The target was the Smr domain-containing protein.

Target sequence: MGAVKVKEINLERGKPAVDEAMRKFVNELTTAKRMGFRALVVVHGYGSSGVGGTIKIALQSKLKEGSLRGVIRDYAGGEEWINCKRRFIEVCPQLKDFSTYVEGNRGLTVILLKS

Starting binder sequence: NYGGFSPKFHYVLGYVLEYARDNDGKLTEEDVILGREFIDVFQLSPEEAAAIERVIQEIWEASQ

Computed backbone of the complex, before any changes:
Amino acid sequence: MGAVKVKEINLERGKPAVDEAMRKFVNELTTAKRMGFRALVVVHGYGSSGVGGTIKIALQSKLKEGSLRGVIRDYAGGEEWINCKRRFIEVCPQLKDFSTYVEGNRGLTVILLKS
Amino acid sequence: NYGGFSPKFHYVLGYVLEYARDNDGKLTEEDVILGREFIDVFQLSPEEAAAIERVIQEIWEASQ
């Protein structure tokens, strides 16, 4: 009965337009914050010719802009995980269970939420 | 008051009002941030955005 603190969100399922995916992201972020989650594993895909690549760019651009800084503590793409995983797992220990899935996966972004 | 505004506007307004009701008539700082993000990602018109911002500000100020 331990509380689950990591939520996986899929933004590319159904191959939505980028603006649809971003609306889903904000909806899911809001729900996750309200429900007490500490981290999100966001599946967006990658690649220049697929919808996943444009969703990744839009998501990471929004995260980089800093408008969500009051809600989000940090973020990292799966390709960056090897360099930041210790710090992320220190904040949210349950991310250890996702490390193999995340590491090297260009189609994912891990997001730490502020408590 | 907002009968001519889009369905997207009414969705965002409903979110803001629901979260205030669920929190004793108040918004948290995070709710304000997220409410503003809804304006952006739902691509509300300038008039719609201004209306949402006024509602957020009124609730925020009333709770201080």
């Amino acid at each position: 009965m331990g509380a689950v603190k990591v939520k996986e969100i899929n933004l590319e399922r159904g191959k939505p337009a980028v603006d649809e995916a971003m609306r889903k992201f904000v909806n899911e972020l809001t729900t996750a914050k309200r429900m007490g989650f500490r981290a999100l594993v966001v599946v967006h895909g990658y690649g220049s010719s697929g919808v996943g690549g444009t969703i990744k760019i839009a998501l990471q651009s929004k995260l980089k802009e800093g408008s969500l800084r009051g809600v989000i503590r940090d973020y990292a793409g799966g390709e960056e995980w090897i360099n930041c995983k210790r710090r992320f797992i220190e904040v949210c220990p349950q991310l250890k269970d996702f490390s193999t899935y995340v590491e090297g996966n260009r189609g994912l972004t891990v997001i730490l939420l502020k408590s | 008051n907002y009968g001519g505004f889009s369905p997207k506007f009414h969705y965002v307004l409903g979110y803001v009002l629901e979260y205030a009701r669920d929190n004793d008539g108040k918004l948290t700082e995070e709710d304000v941030i997220l409410g503003r993000e809804f304006i952006d990602v739902f691509q509300l018109s300038p008039e719609e955005a201004a209306a949402i911002e006024r509602v957020i500000q009124e609730i925020w100020e009333a709770s201080q």

Every structure and outcome described here was computed, and none was measured.

The first design carried E37K and gave a large predicted loss. In the starting binder, E37 on helix 2 lay against the target's V26 and L68, formed a salt bridge with K62 and hydrogen-bonded to S67. The lysine variant could not be placed reliably on the target, so its contacts were unknown, although repulsion from K62 was a plausible cause. The starting binder remained the parent sequence.

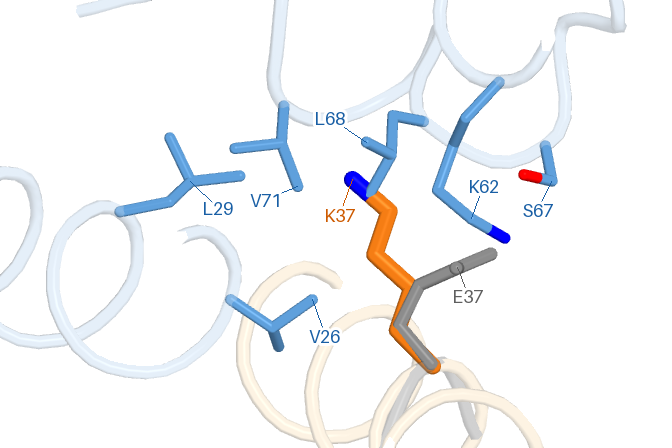
E37K overlaid on the parent's pose, with the old side chain in gray, the new one in orange and target residues V26, L29, K62, S67, L68 and V71 in blue. These views use one predicted model apiece and draw its polar contacts as dashes; the text goes by what most predictions agree on, which may be fewer bonds.

With F38S, also on helix 2, predicted binding was essentially unchanged. The phenylalanine had rested against the target's V26 and N27, whereas serine only grazed V26. Those ring contacts were apparently dispensable in this background. The parent sequence kept F38.

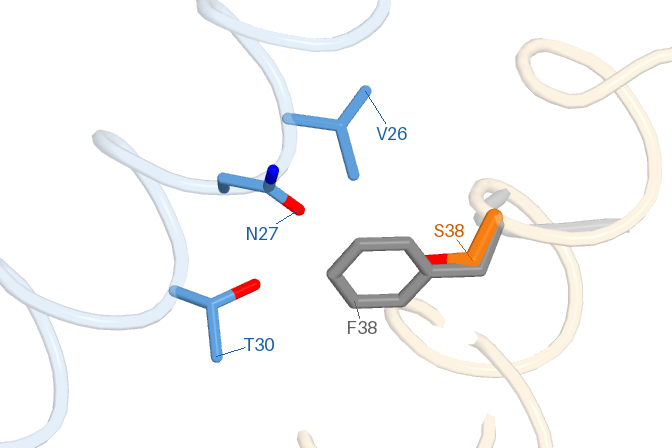
F38S beside target residues V26, N27 and T30.

Q43F, in a binder loop, made a poorer predicted binder. The glutamine had made only marginal contact with the target's D19, and the variant had no dependable binding pose. So faint a contact did not explain the loss, and the edit was dropped.

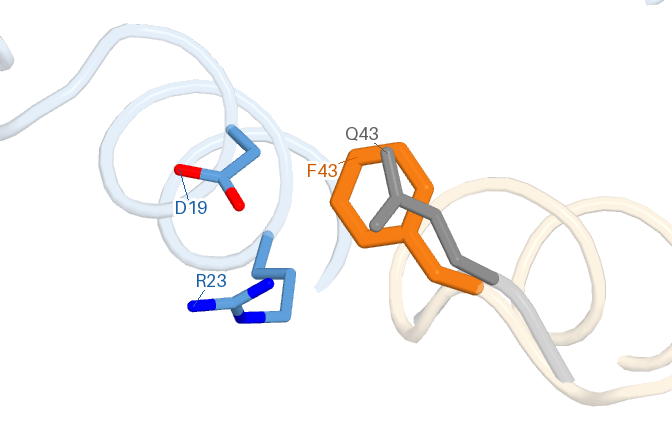
Q43F on the parent's pose, with target residues D19 and R23.

The next design introduced F42Y on helix 2, and the modelled interface improved. Both rings lay against the target's R23, so the contacts showed no clear reason for the gain. Tyrosine preserved a flat aromatic face beside the arginine and added a hydroxyl, which may have suited the polar surroundings. This design became the parent sequence.

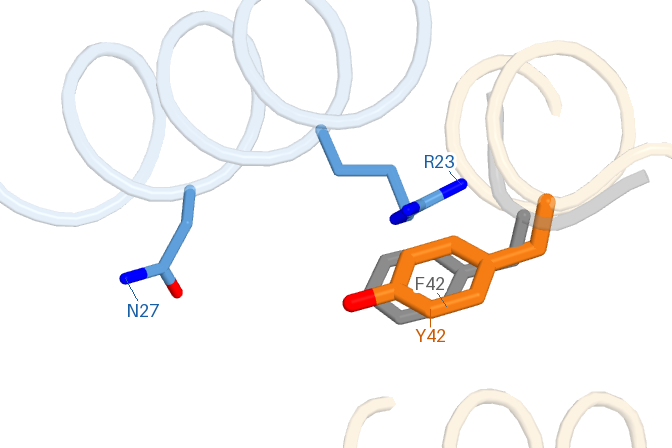
F42Y with R23 and N27 of the target.

On helix 1, Y19F brought a predicted gain. The ring met the target's T30 with or without its hydroxyl. One possible reading was that the hydroxyl had been partly shielded from water without a bonding partner, though the unchanged contact could not establish this. F19 joined Y42 in the parent sequence.

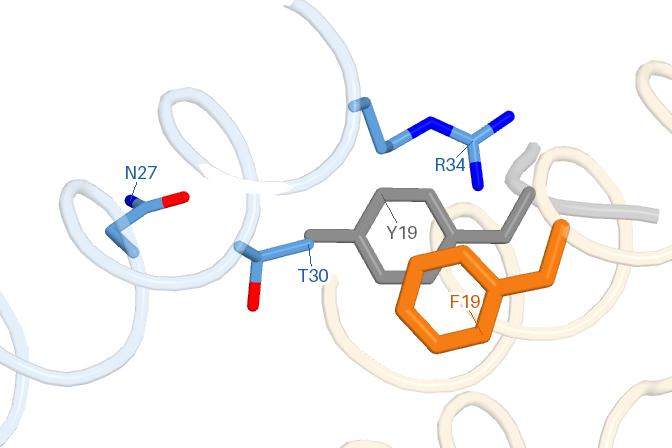
Y19F near target residues N27, T30 and R34.

With L34T, the modelled interface deteriorated sharply. From helix 2, the leucine had nestled against the target's L29, T30 and V71, while the threonine variant yielded no trustworthy complex. A shorter, more polar side chain probably could not cover this largely nonpolar patch, and threonine's branching near the backbone may also have destabilized the helix. L34 stayed.

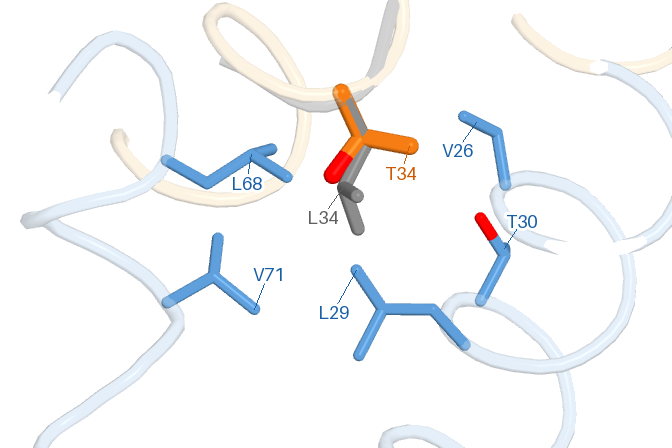
L34T superimposed on the parent's pose among target residues V26, L29, T30, L68 and V71.

E37Y was predicted to weaken binding. Tyrosine retained the glutamate's packing against the target's V26, K62 and L68 and also reached F25, but it gave up the salt bridge to K62 and the hydrogen bond to S67. Either the missing polar bonds or the bulk of the ring could have been responsible, and this design alone could not separate them. It was set aside.

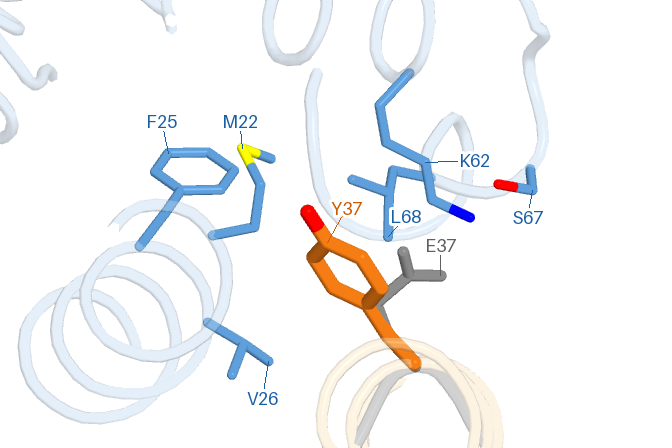
E37Y with target residues M22, F25, V26, K62, S67 and L68.

The F38D design was a much poorer predicted binder and was discarded. In the parent sequence, the ring covered the target's V26, N27 and T30; with aspartate, the binder's placement became uncertain. Because serine had been tolerated earlier, removal of the ring seemed an insufficient explanation. The cost of burying a negative charge near V26 was a likelier one.

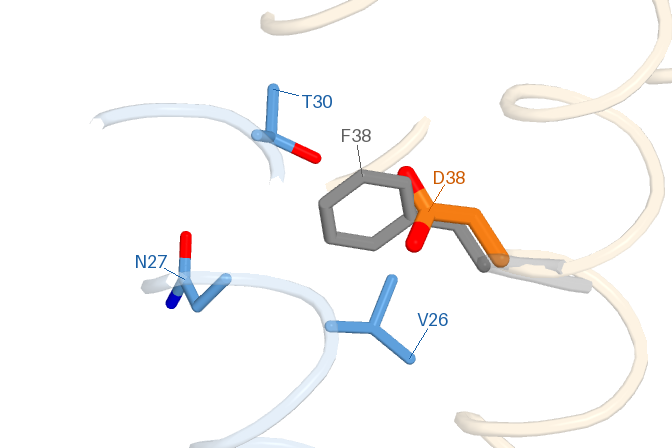
F38D laid over the parent's pose, beside target residues V26, N27 and T30.

A large predicted loss followed Y42L. The tyrosine had leaned on the target's R23, and no reliable pose emerged with leucine. Since phenylalanine and tyrosine had both supported this contact, the position appeared to need a flat aromatic ring next to the arginine, with hydrophobicity alone being inadequate. Y42 was retained.

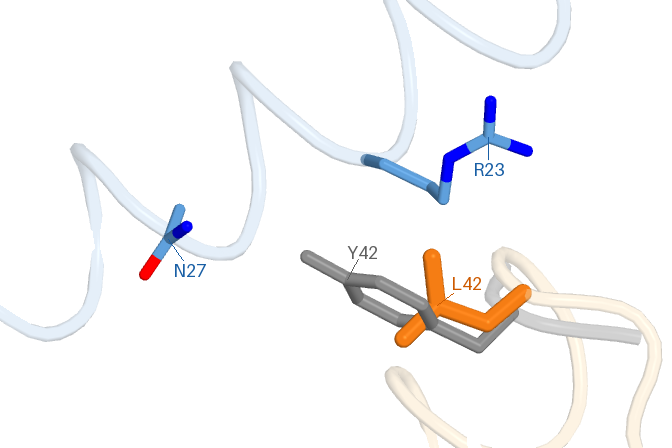
Y42L on the parent's pose, with R23 and N27 of the target.

E37A was predicted to strengthen binding. Alanine touched only the target's V26, giving up the packing against K62 and L68, the K62 salt bridge and the S67 hydrogen bond. Elsewhere, the binder's D40 came close to the like-charged E65 of the target. These contacts did not account for the gain. Taken with the lysine and tyrosine results, it suggested a site suited to a small, helix-favoring residue, where glutamate's bonds may not have repaid the cost of shedding water. A37 entered the parent sequence.

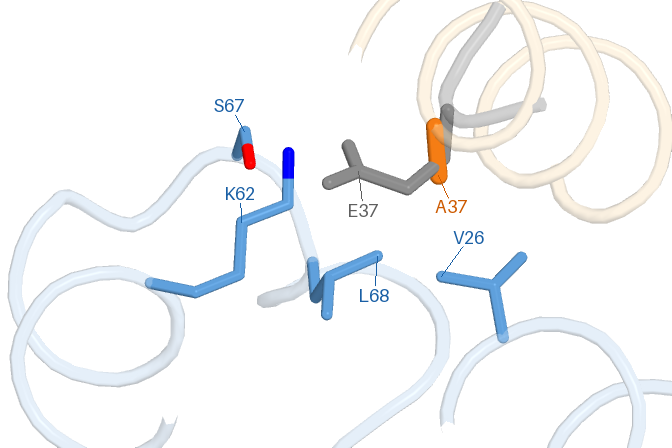
E37A alongside target residues V26, K62, S67 and L68.

V41N, on helix 2, caused the modelled interface to deteriorate greatly. Valine had fitted against the target's M22, R23 and V26; asparagine kept M22 and V26 and hydrogen-bonded to K62. The binder's D40 lost its salt bridge to K62 and its proximity to E65. The binder's Y15 traded a hydrogen bond to the target's N27 for packing against T30, and its Q43 gained contact with the target's D19 and a hydrogen bond to R23. The new bonds apparently could not compensate for a polar amide on a nonpolar patch, and V41 was kept.

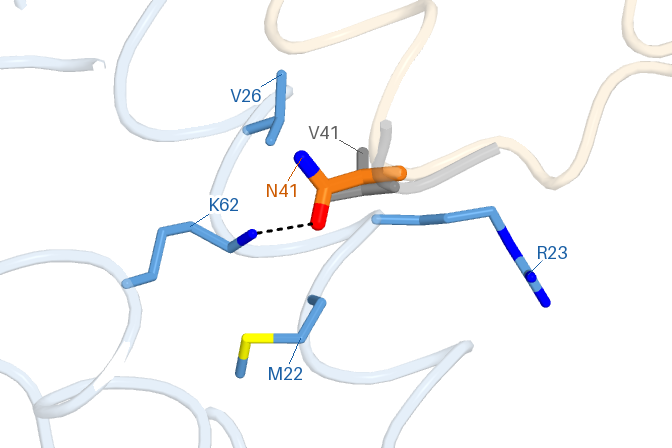
V41N among target residues M22, R23, V26 and K62.

The design with E30R, early in helix 2, showed a large predicted loss. Arginine still touched the target's V71, but the glutamate's salt bridge to K33 disappeared, as did the one between the binder's D22 and the target's R34. Reversing the charge beside these basic target residues probably unsettled both pairings. The edit was not carried forward.

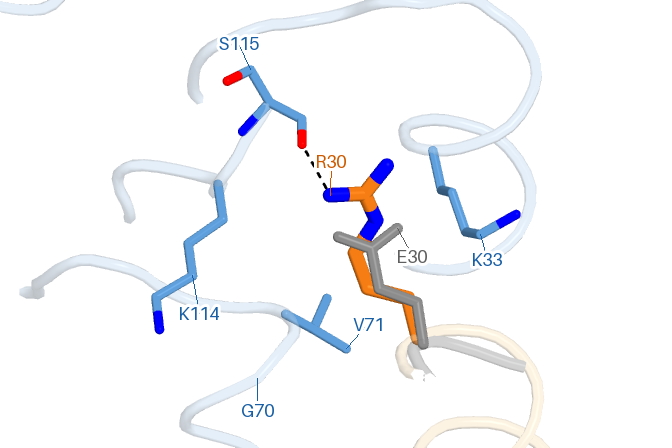
E30R with target residues K33, G70, V71, K114 and S115.

Y15K, on helix 1, produced a better predicted binder. The tyrosine had hydrogen-bonded to the target's N27, which lysine merely brushed. The binder's Y11 now settled against N27 and formed a hydrogen bond of its own. The benefit may therefore have been indirect, with removal of one ring making room for another a helical turn away. This design became the parent sequence.

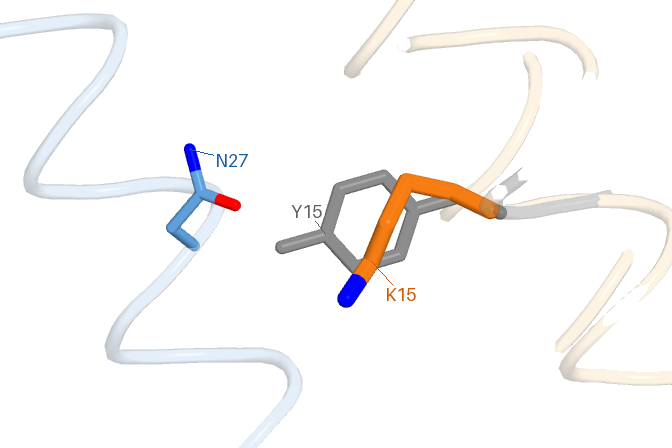
Y15K next to the target's N27.

F38Y left predicted binding about where it was. Tyrosine preserved the packing against the target's V26, N27 and T30 and added hydrogen bonds to N27 and T30. These bonds may simply have replaced ones made with water, leaving little net benefit. The parent sequence retained phenylalanine.

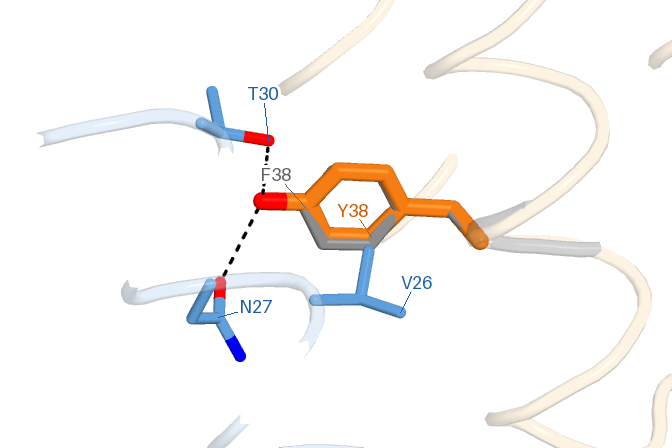
F38Y beside V26, N27 and T30 of the target.

Neither a predicted gain nor a clear loss came from I33E on helix 2. Isoleucine had lain across the target's L68, G70 and V71. Glutamate kept the L68 contact and hydrogen-bonded to the backbone of R69 and G70, while the binder's E30 lost its salt bridge to the target's K33. The new and lost interactions seemed roughly to cancel, and I33 remained.

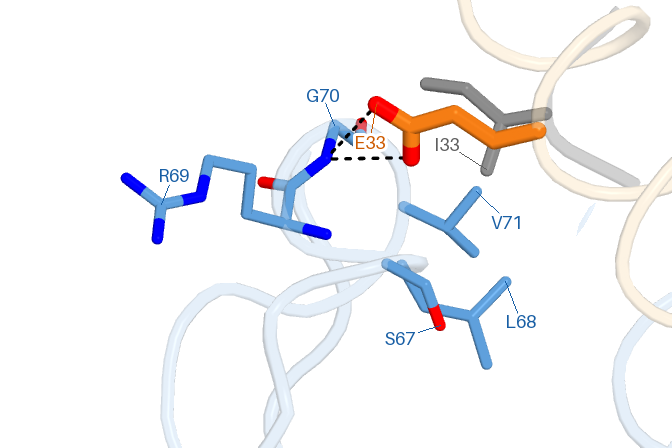
I33E with target residues S67, L68, R69, G70 and V71.

V41K was predicted to weaken binding severely and was rejected. Where valine had sat against the target's M22, R23 and V26, the lysine variant gave no convincing bound arrangement. As with asparagine, a polar group probably suited this patch poorly, and lysine's length and positive charge near R23 may have added to the mismatch.

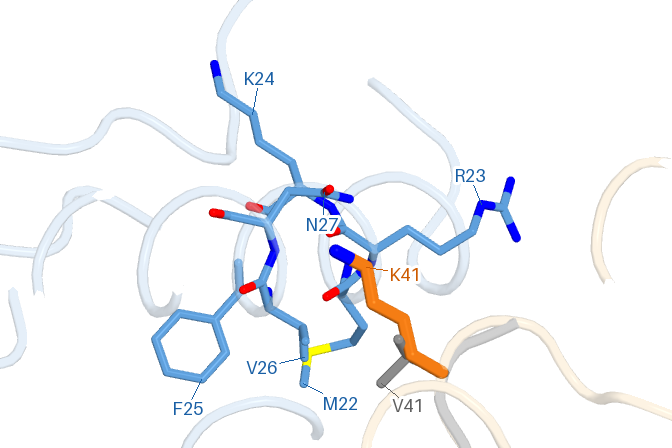
V41K overlaid on the parent's pose, with target residues M22, R23, K24, F25, V26 and N27.

The best design overall carried Y15K/Y19F/E37A/F42Y. It was a far better predicted binder than the starting sequence, and its interface was modelled with confidence.

Final binder sequence: NYGGFSPKFHYVLGKVLEFARDNDGKLTEEDVILGRAFIDVYQLSPEEAAAIERVIQEIWEASQ

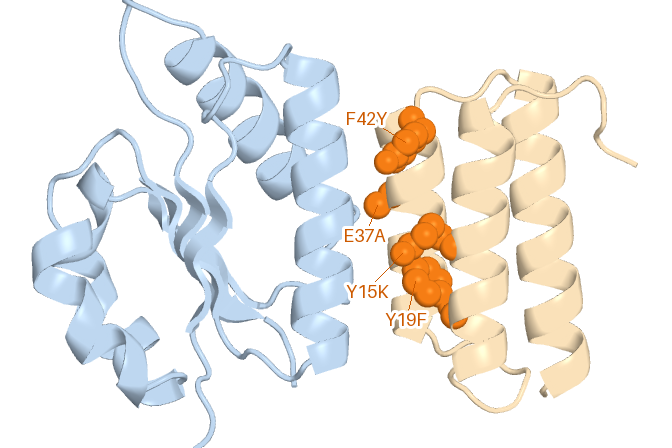
The whole final complex, with the target in pale blue, the binder in pale orange and the side chains that differ from the start as orange spheres.

Against this target, the predictions favored a binder with nonpolar and aromatic anchors on helix 2: leucine at 34 against the target's L29, T30 and V71, valine at 41 against M22, R23 and V26, and a ring at 42 against R23. Tyrosine was the preferred ring, and in the final model it also hydrogen-bonded to the target's N27. Binder position 37 did best with a small alanine facing V26, even at the expense of a salt bridge. On helix 1, the predictions preferred phenylalanine at 19 against the target's T30, and lysine at 15 with the binder's Y11 engaging N27.

Around these contacts, acidic binder residues met basic target residues: E30 paired with K33, D22 and D31 with R34, and D40 with K62, although only E30 was edited directly. Binder positions 33 and 38 allowed some freedom, with glutamate tolerated at 33 and serine or tyrosine at 38. The predictions disfavored arginine at 30, threonine at 34, lysine or tyrosine at 37, aspartate at 38, polar or charged side chains at 41 and leucine at 42. Overall, they favored matching each side chain's size and polarity to its patch of the target over simply adding hydrogen bonds.